# Mutating a minibinder against BolA-like protein 1

The target is BolA-like protein 1 from Spermatophyta.

Target sequence: MSSRGAAAVLSRASRIRSKLQSALEATVLEVDDVSHQHAGHAAVRGSSDMETHFNVKIVSPKFEGQSLVKRHRIVYDLLADELQSGLHALSIVAKTPRETNPNPNPNPAD

Starting binder sequence: SKERAILKEKLEQAGERELDEILKGVDSPDDVTFIINLFYFAFFFGAPFSKEEVRKRLSKVDPKVVEKFISLIQRAIAAFKLLNQ

The predicted pose of the binder on its target:
Amino acid sequence: MSSRGAAAVLSRASRIRSKLQSALEATVLEVDDVSHQHAGHAAVRGSSDMETHFNVKIVSPKFEGQSLVKRHRIVYDLLADELQSGLHALSIVAKTPRETNPNPNPNPAD
Amino acid sequence: SKERAILKEKLEQAGERELDEILKGVDSPDDVTFIINLFYFAFFFGAPFSKEEVRKRLSKVDPKVVEKFISLIQRAIAAFKLLNQ
């Protein structure tokens, strides 16, 4: 009996969200599939040609003390399986919660 | 191979250290994000890039810093080719 053979196939966006949320405990996590903005009209191909280009915005306290380069490396490492299976481009904005404060109260404005 | 994985890690770390130095000369957060993303795209995918488009995109960055970045990207692409042969 092969009742275990049918598994739900999660979208790449869902897998990316899950991996990043679980590892980084993000306070903001935006995962945007921008594949439609590239040549080749991914929507007219099979589903395997879709979900190739993503913009990701992450705000996470786990980035505290990490250089911007290391934050990017962390994200790339977390998504290694996706990079091997069809993720073709990844644009990352990676900030700490402190860096998203619009009024850090430093110098007088203007 | 295991030796290839070790080499990849060393090349990535060396590129990242150089990238950190380049970023000291870059003020705009949007430019920092662009620079880092392009480095990793070059290193992980060997994706080609246009020197002219990079110079245009980073027109507010000191040209000497931009040329150091272009050199780094070219070497990242070369590293990708070496690691994937």
């Amino acid at each position: 009996m092969s009742s275990r053979g049918a598994a739900a196939v999660l979208s790449r966006a869902s897998r990316i969200r899950s991996k990043l949320q679980s590892a980084l405990e993000a306070t903001v996590l935006e995962v945007d599939d921008v594949s439609h903005q590239h040549a080749g009209h991914a929507a007219v191909r099979g589903s395997s040609d879709m979900e190739t280009h993503f913009n990701v915005k992450i705000v996470s306290p786990k980035f505290e003390g990490q250089s911007l380069v290391k934050r990017h490396r962390i994200v790339y490492d977390l998504l290694a399986d996706e990079l091997q299976s069809g993720l073709h481009a990844l644009s990352i904005v990676a900030k700490t919660p402190r860096e998203t404060n619009p009024n850090p109260n430093p110098n007088p404005a203007d | 191979s295991k030796e290839r994985a070790i080499l990849k890690e060393k090349l990535e770390q060396a590129g990242e250290r150089e990238l950190d130095e380049i970023l000291k000369g870059v003020d705009s957060p949007d430019d920092v994000t662009f620079i880092i993303n392009l480095f990793y795209f070059a290193f992980f995918f060997g994706a080609p890039f246009s020197k002219e488009e990079v110079r245009k995109r980073l027109s507010k960055v000191d040209p000497k810093v931009v040329e150091k970045f272009i050199s780094l990207i070219q070497r990242a692409i070369a590293a990708f080719k070496l690691l994937n042969q």

Every gain, loss and tie described here, like every structure, is a computational estimate rather than a measurement.

## Mutant 1

Leu19Val and Asp20Asn on binder helix 1 come with Tyr40Glu and Phe45Ile on helix 2. Leu19 rests on the target's Val69, which Asp20 grazes. Tyr40 lies across target His72, Arg73 and Tyr76, and Phe45 against target Leu83, Leu87 and His88.

Under these mutations, predicted affinity falls steeply, and the starting design remains the incumbent. The mutant cannot be placed reliably on the target. Replacing two interface aromatics is a plausible cause, but I can't single out any one mutation.

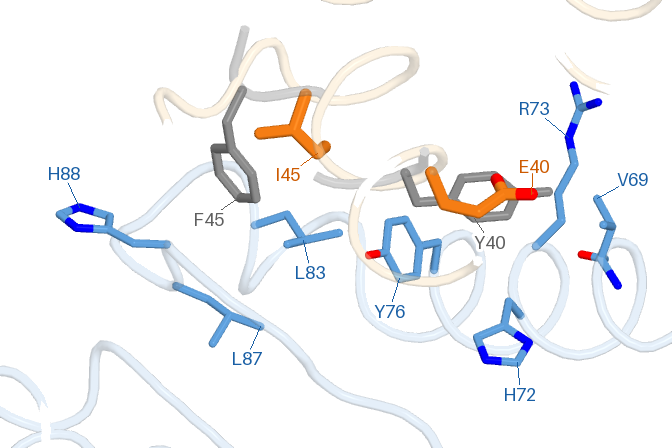
Tyr40Glu and Phe45Ile near target His72, Arg73, Tyr76 and Leu83, with old side chains gray, new ones orange and target residues blue. Only one of the repeated predictions is pictured each time, with dashes for its possible hydrogen bonds; the text goes by what most predictions agree on, which may be fewer bonds.

## Mutant 2

Phe41Lys replaces a helix 2 ring that sits on Ala89, in a strand of the target.

Of the two, incumbent and mutant, the better predicted binder is the mutant by far, and it takes over. Lys41 lies against target Ser91 and hydrogen-bonds to it, while the binder's Phe45 picks up target Tyr76 and Leu90. A flexible donor probably suits the serine hydroxyl, and removing the ring may let Phe45 settle in.

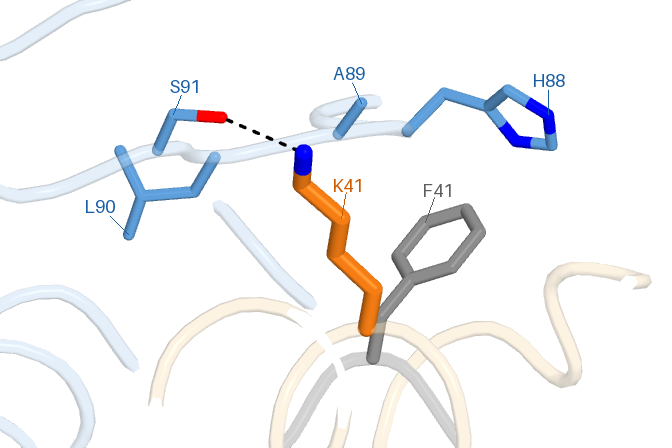
Phe41Lys beside target His88, Ala89, Leu90 and Ser91.

## Mutant 3

Phe44Arg puts a charge on helix 2 where the phenyl ring meets the target's Tyr76 and Leu83.

If I had to sum up the prediction in a word, it'd be worse, and by a wide margin. Arg44 forms a salt bridge with target Asp77 but also approaches the positive Arg73. The binder's Lys41 lets go of Ser91, and Phe45 of Tyr76. The ion pair apparently cannot repay the repulsion and lost packing, so Phe44 stays.

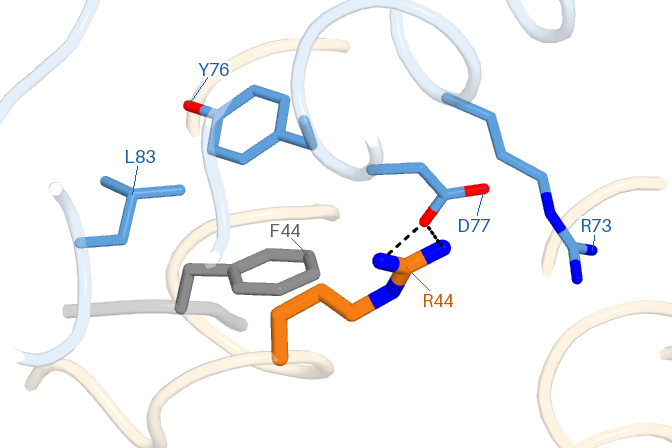
Phe44Arg among target Arg73, Tyr76, Asp77 and Leu83.

## Mutant 4

Tyr40Met removes the helix 2 ring that spans His72, Arg73 and Tyr76 on the target's helix.

On this prediction, Tyr40Met would make binding weaker, so the incumbent stands. Methionine reaches the same residues and target Val69 too, although the binder's Phe44 slips off Leu83. That loss may matter, but the contacts at position 40 itself don't explain the drop.

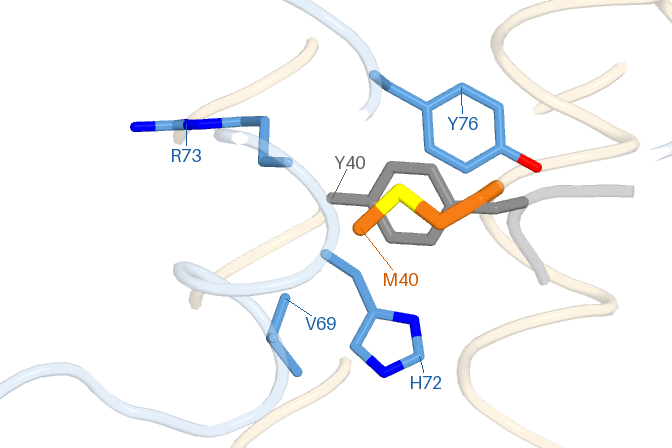
Tyr40Met against target Val69, His72, Arg73 and Tyr76.

## Mutant 5

Glu16Tyr changes a helix 1 glutamate that leans on target Val69 and forms a salt bridge with Arg73.

Computed affinity moves sharply downward, and Glu16 is kept. The tyrosine touches both target residues but cannot supply the salt bridge. Elsewhere, the binder's Tyr40 gains a hydrogen bond to the Val69 backbone and Phe44 loses Leu83. I infer that charge is worth more than bulk here.

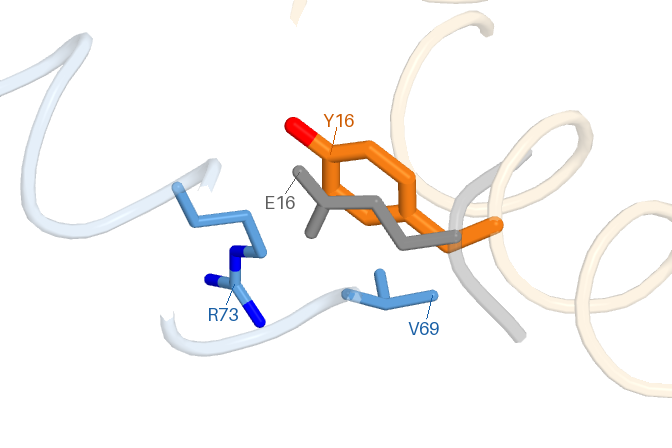
Glu16Tyr beside target Val69 and Arg73.

## Mutant 6

Glu12Leu removes another helix 1 acid, one that both lies along target Arg73 and pairs with its charge.

Between the incumbent and Glu12Leu, the prediction prefers the mutant, which becomes the new incumbent. Leu12 still lies along Arg73, without the salt bridge. With the binder's Glu9 and Glu16 available to that arginine, nonpolar contact may be more useful here. Glu12 was also near target Asp77 in the starting design, so relief of repulsion could contribute.

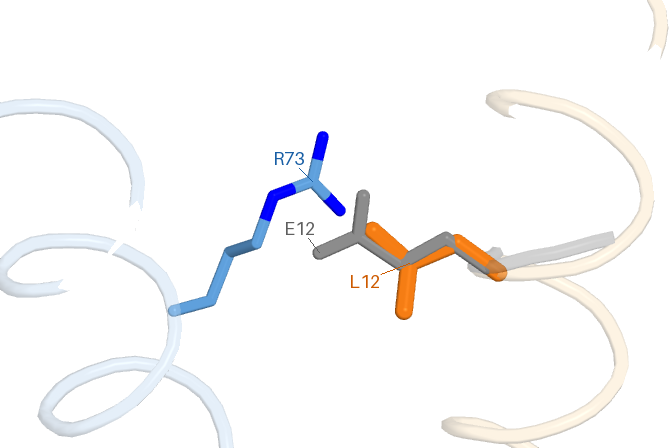
Glu12Leu alongside target Arg73.

## Mutant 7

Val32Ala, Ile36Val and Phe44Ile trim helix 2, and Ile73Ala trims helix 4. Val32 only brushes target Leu68, Ile36 nestles among target Leu68, Val69 and His72, and Phe44 covers target Tyr76 and Leu83. The binder's Ile73 has no lasting contact with the target.

In a word, the predicted result is better, and all four mutations carry forward. Ala32 and Val36 keep their predecessors' contacts, while Ile44 holds only Tyr76. The binder's Glu16 now packs against target Arg73, and Phae45 leaves Leu87. Smaller side chains may let the helices seat more comfortably, but no mutation can be credited alone.

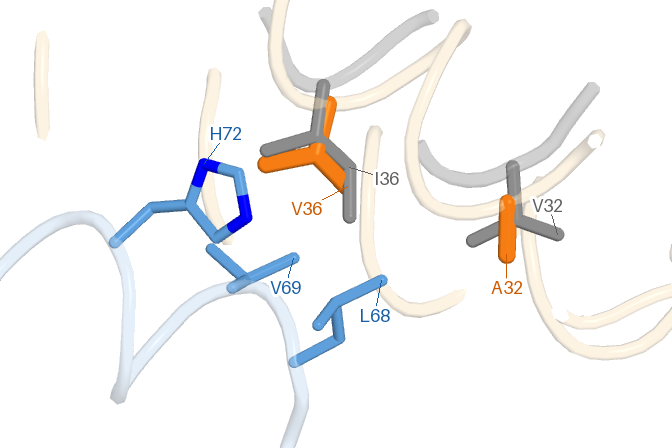
Ile36Val and Val32Ala facing target Leu68, Val69 and His72.

## Mutant 8

Asp20Glu lengthens a helix 1 acid that, in the incumbent, rests on target Val69.

By this estimate, binding would be about the same, and Asp20 remains. Glu20 keeps Val69 and adds a hydrogen bond to Ser67 in a target loop. Such a bond at the rim may do little more than replace one to water.

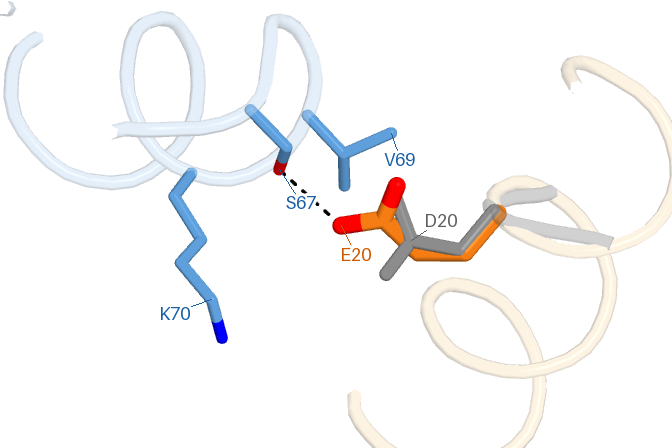
Asp20Glu near target Ser67, Val69 and Lys70.

## Mutant 9

Lys8Glu on helix 1 joins Leu38Ile, Tyr40Phe and Ile44Phe on helix 2. Lys8 and Leu38 have no regular target partners, whereas Tyr40 spans target His72, Arg73 and Tyr76, and Ile44 shares Tyr76.

Under this set, modelled affinity hardly moves, and none is retained. Phe40 keeps the tyrosine's partners and adds target Val69, Phe44 stays on Tyr76, and Phe45 regains Leu87. Unless effects cancel, neither the hydroxyl at 40 nor a ring at 44 matters much.

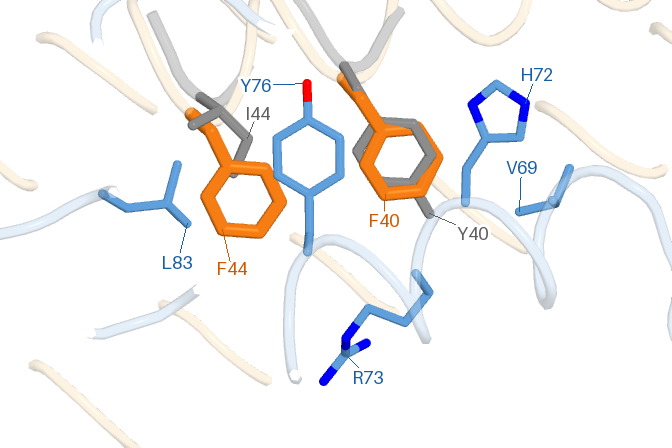
Tyr40Phe and Ile44Phe over target Val69, His72, Arg73, Tyr76 and Leu83.

## Mutant 10

Leu12Tyr places an aromatic ring where the helix 1 leucine meets target Arg73.

Of the two designs, neither is predicted to bind appreciably better, so leucine stays. Tyr12 also lies against Arg73, and the binder's Tyr40 gains a hydrogen bond to the backbone of target Val69. Either uncharged side chain seems to cover the arginine adequately.

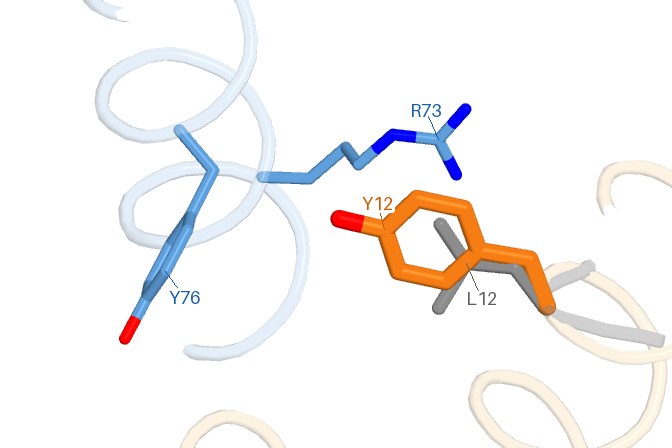
Leu12Tyr with target Arg73 and Tyr76.

## Mutant 11

Gln13Trp enlarges a helix 1 residue that only skims target Arg73.

My word for this prediction would be neutral, and the incumbent holds. The tryptophan finds no consistent partner on the target, so its large surface presumably goes unused.

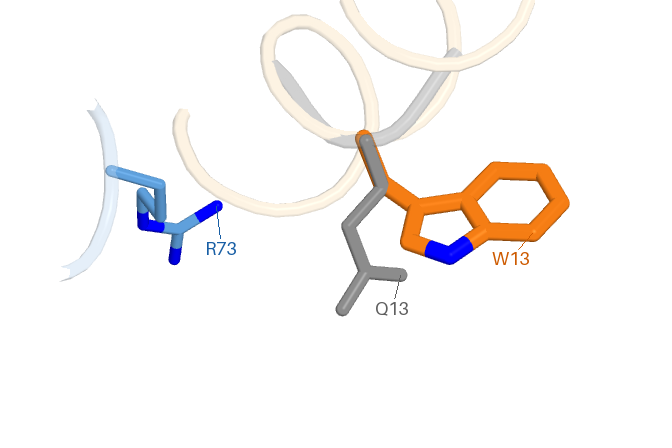
Gln13Trp near target Arg73.

## Mutant 12

Glu16Asp shortens the helix 1 acid that contacts target Val69 and Arg73 and bridges to the arginine's charge.

On this prediction, Glu16Asp would leave binding much as it is, and it is not adopted. Asp16 gives up packing against Arg73 but keeps Val69 and the salt bridge. Tyrosine did the opposite, offering packing without charge, and fared badly, which points to the carboxylate as the important feature.

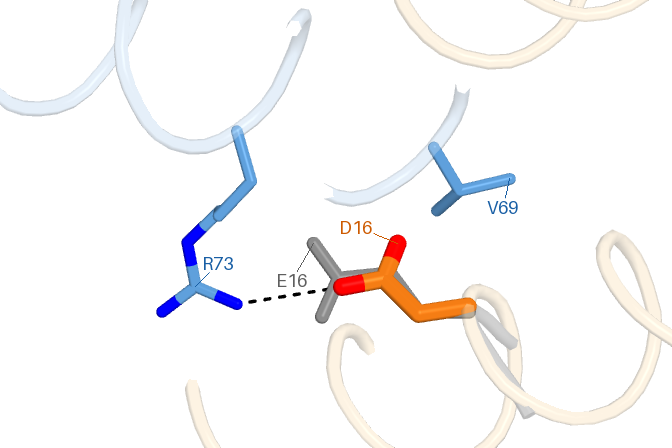
Glu16Asp beside target Val69 and Arg73.

## Mutant 13

Tyr40Lys exchanges the helix 2 ring over target His72, Arg73 and Tyr76 for a flexible cation.

Predicted affinity stays roughly level, and Tyr40 remains. Lys40 touches only Tyr76, and the binder's Glu16 stops packing against Arg73. The contacts don't explain why lysine is tolerated when methionine was costly. The incumbent has changed in between, but I can't call a ring essential here.

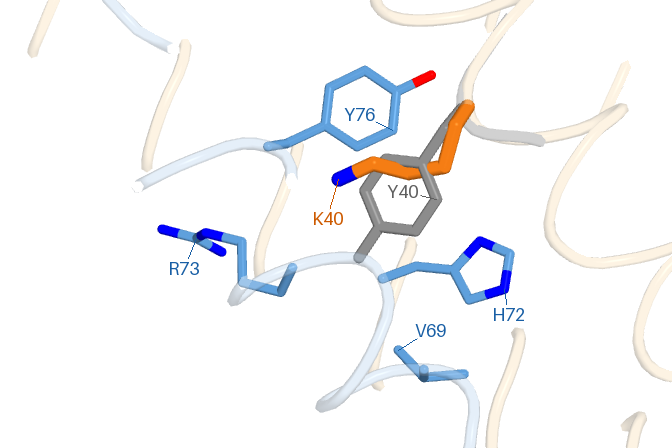
Tyr40Lys opposite target Val69, His72, Arg73 and Tyr76.

## Mutant 14

Glu9Leu removes a helix 1 salt bridge to target Arg73.

Between incumbent and mutant, the calculation favors neither, so Glu9 is kept. Leu9 scarcely reaches the arginine. This bridge looks dispensable, perhaps because the binder's Glu16 already supplies a countercharge.

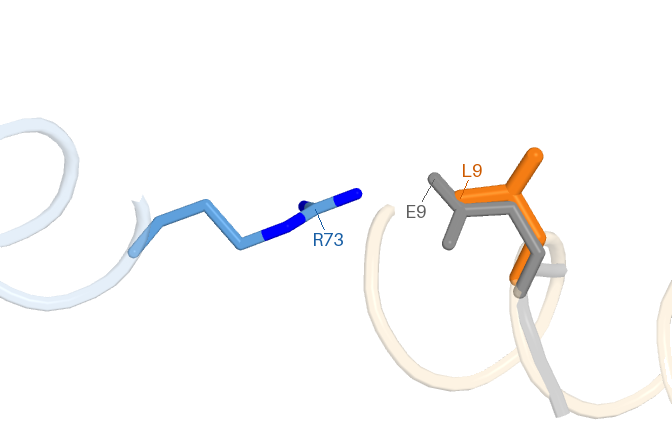
Glu9Leu near target Arg73.

## Mutant 15

Arg17Lys on helix 1, Asp31Glu on helix 2, and Ala76Val and Leu82Phe on helix 4 all alter binder residues without persistent target contacts.

Summed up in a word, the computed effect is neutral, and the incumbent is unchanged. The replacements don't engage the target either, which probably accounts for the tie. The binder's Phe45 loses target Leu90 at no evident cost.

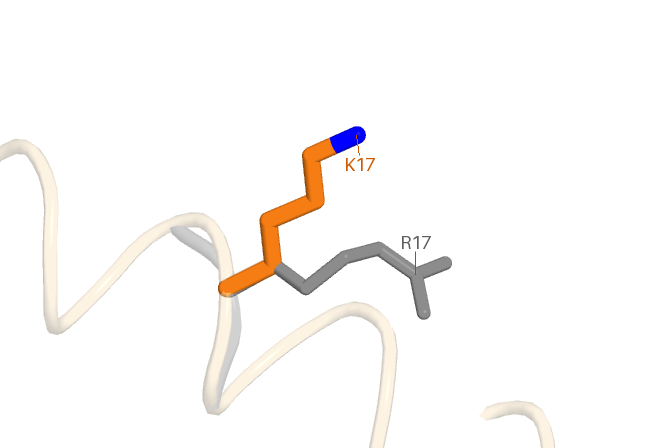
Arg17Lys, with no target residue close enough to draw.

## Mutant 16

Asp20Tyr sets a large ring on helix 1 where aspartate touches target Val69.

Binding is expected to be essentially no different, and Asp20 stays. Tyr20 makes only glancing contact with target Ser67 and Val69. Together with Asp20Glu, this suggests a permissive position at the edge of the interface.

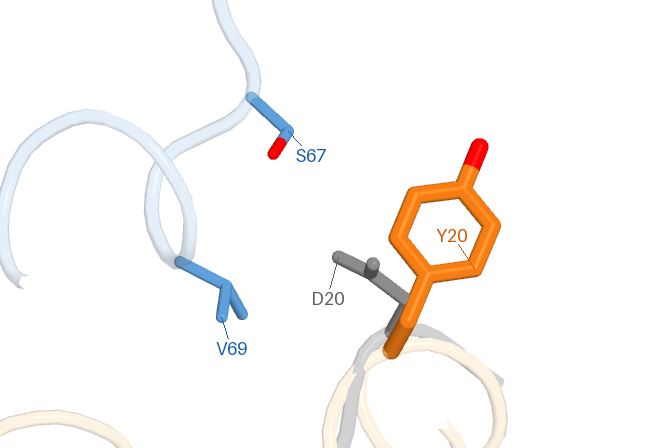
Asp20Tyr beside target Ser67 and Val69.

## Mutant 17

Leu12Phe and Asp20Gly on helix 1 accompany Asn37Gly and Ile44Gln on helix 2. Leu12, Asp20 and Ile44 touch target Arg73, Val69 and Tyr76, respectively. Asn37 sits against Ser91 and Ile92 in the target's strand and hydrogen-bonds to the Ile92 backbone.

Under these mutations, predicted affinity plunges, and all are discarded. No dependable bound arrangement emerges. Since positions 12 and 20 have accepted other residues, I suspect the loss of Asn37's hydrogen bond or the polar residue at 44. The glycines could also destabilize their helices, and this mutant can't separate those causes.

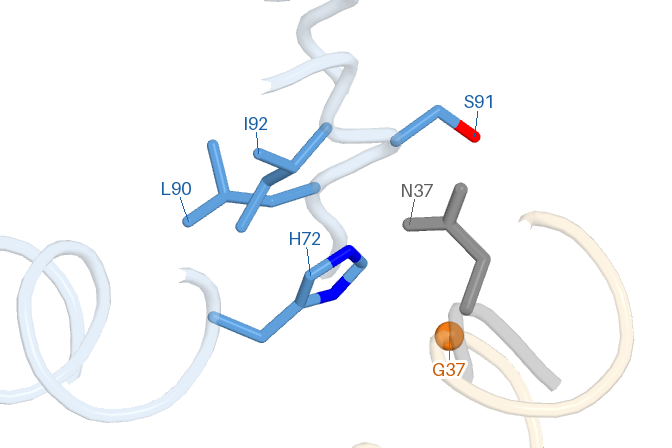
Asn37Gly facing target His72, Leu90, Ser91 and Ile92.

## Mutant 18

Ile44Met swaps the branched helix 2 side chain on target Tyr76 for an unbranched one.

Of the two, neither comes out as the better predicted binder, so Ile44 remains. Met44 keeps the Tyr76 contact, consistent with a position that prefers nonpolar character without demanding one shape.

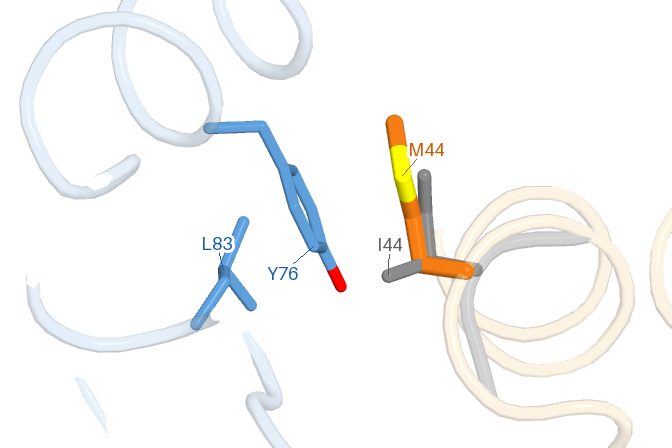
Ile44Met near target Tyr76 and Leu83.

## What the predictions favor

The best design overall is mutant 7, which carries Glu12Leu, Val32Ala, Ile36Val, Phe41Lys, Phe44Ile and Ile73Ala. Its interface is modelled with confidence, and it is predicted to bind far better than the start.

Final binder sequence: SKERAILKEKLLQAGERELDEILKGVDSPDDATFIVNLFYKAFIFGAPFSKEEVRKRLSKVDPKVVEKFISLAQRAIAAFKLLNQ

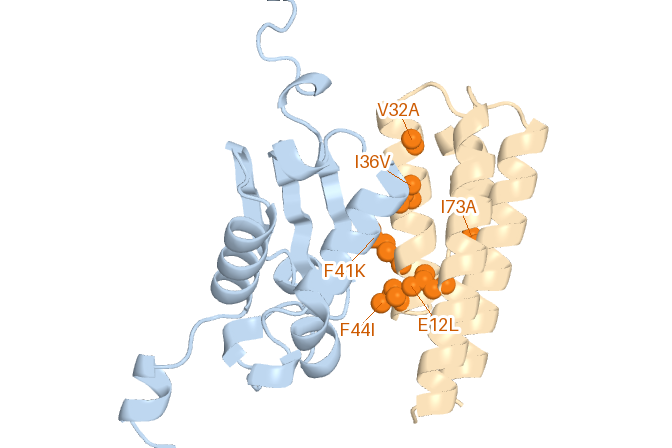
The final complex, with the target pale blue, the binder pale orange and side chains that differ from the start as orange spheres.

Around the target's Arg73, the predictions favor an acid at binder position 16, either glutamate or aspartate, and an uncharged packing residue such as leucine or tyrosine at 12. Binder positions 9, 13 and 20 appear forgiving.

Along the same target helix, binder Leu19 and Val36 cover Val69, and Tyr40 spans His72 to Tyr76. Nothing tried improves on that tyrosine, although lysine ties with it. Binder position 44 does best with a nonpolar side chain on Tyr76, and Phe45 extends this patch to target Leu83 and Leu90.

At the target's strand, polar partners are favored. Binder Lys41, bonded to Ser91, gives the largest predicted gain, and Asn37 reaches the Ile92 backbone. Asn37 and Phe45 look worth keeping, though neither is mutated alone.

The predictions argue against trading the acid at 16 for a ring, putting methionine at 40 or arginine at 44, and stripping several central contacts at once. An extra hydrogen bond or salt bridge does not guarantee a gain, so weigh each against the packing it displaces and the charges nearby.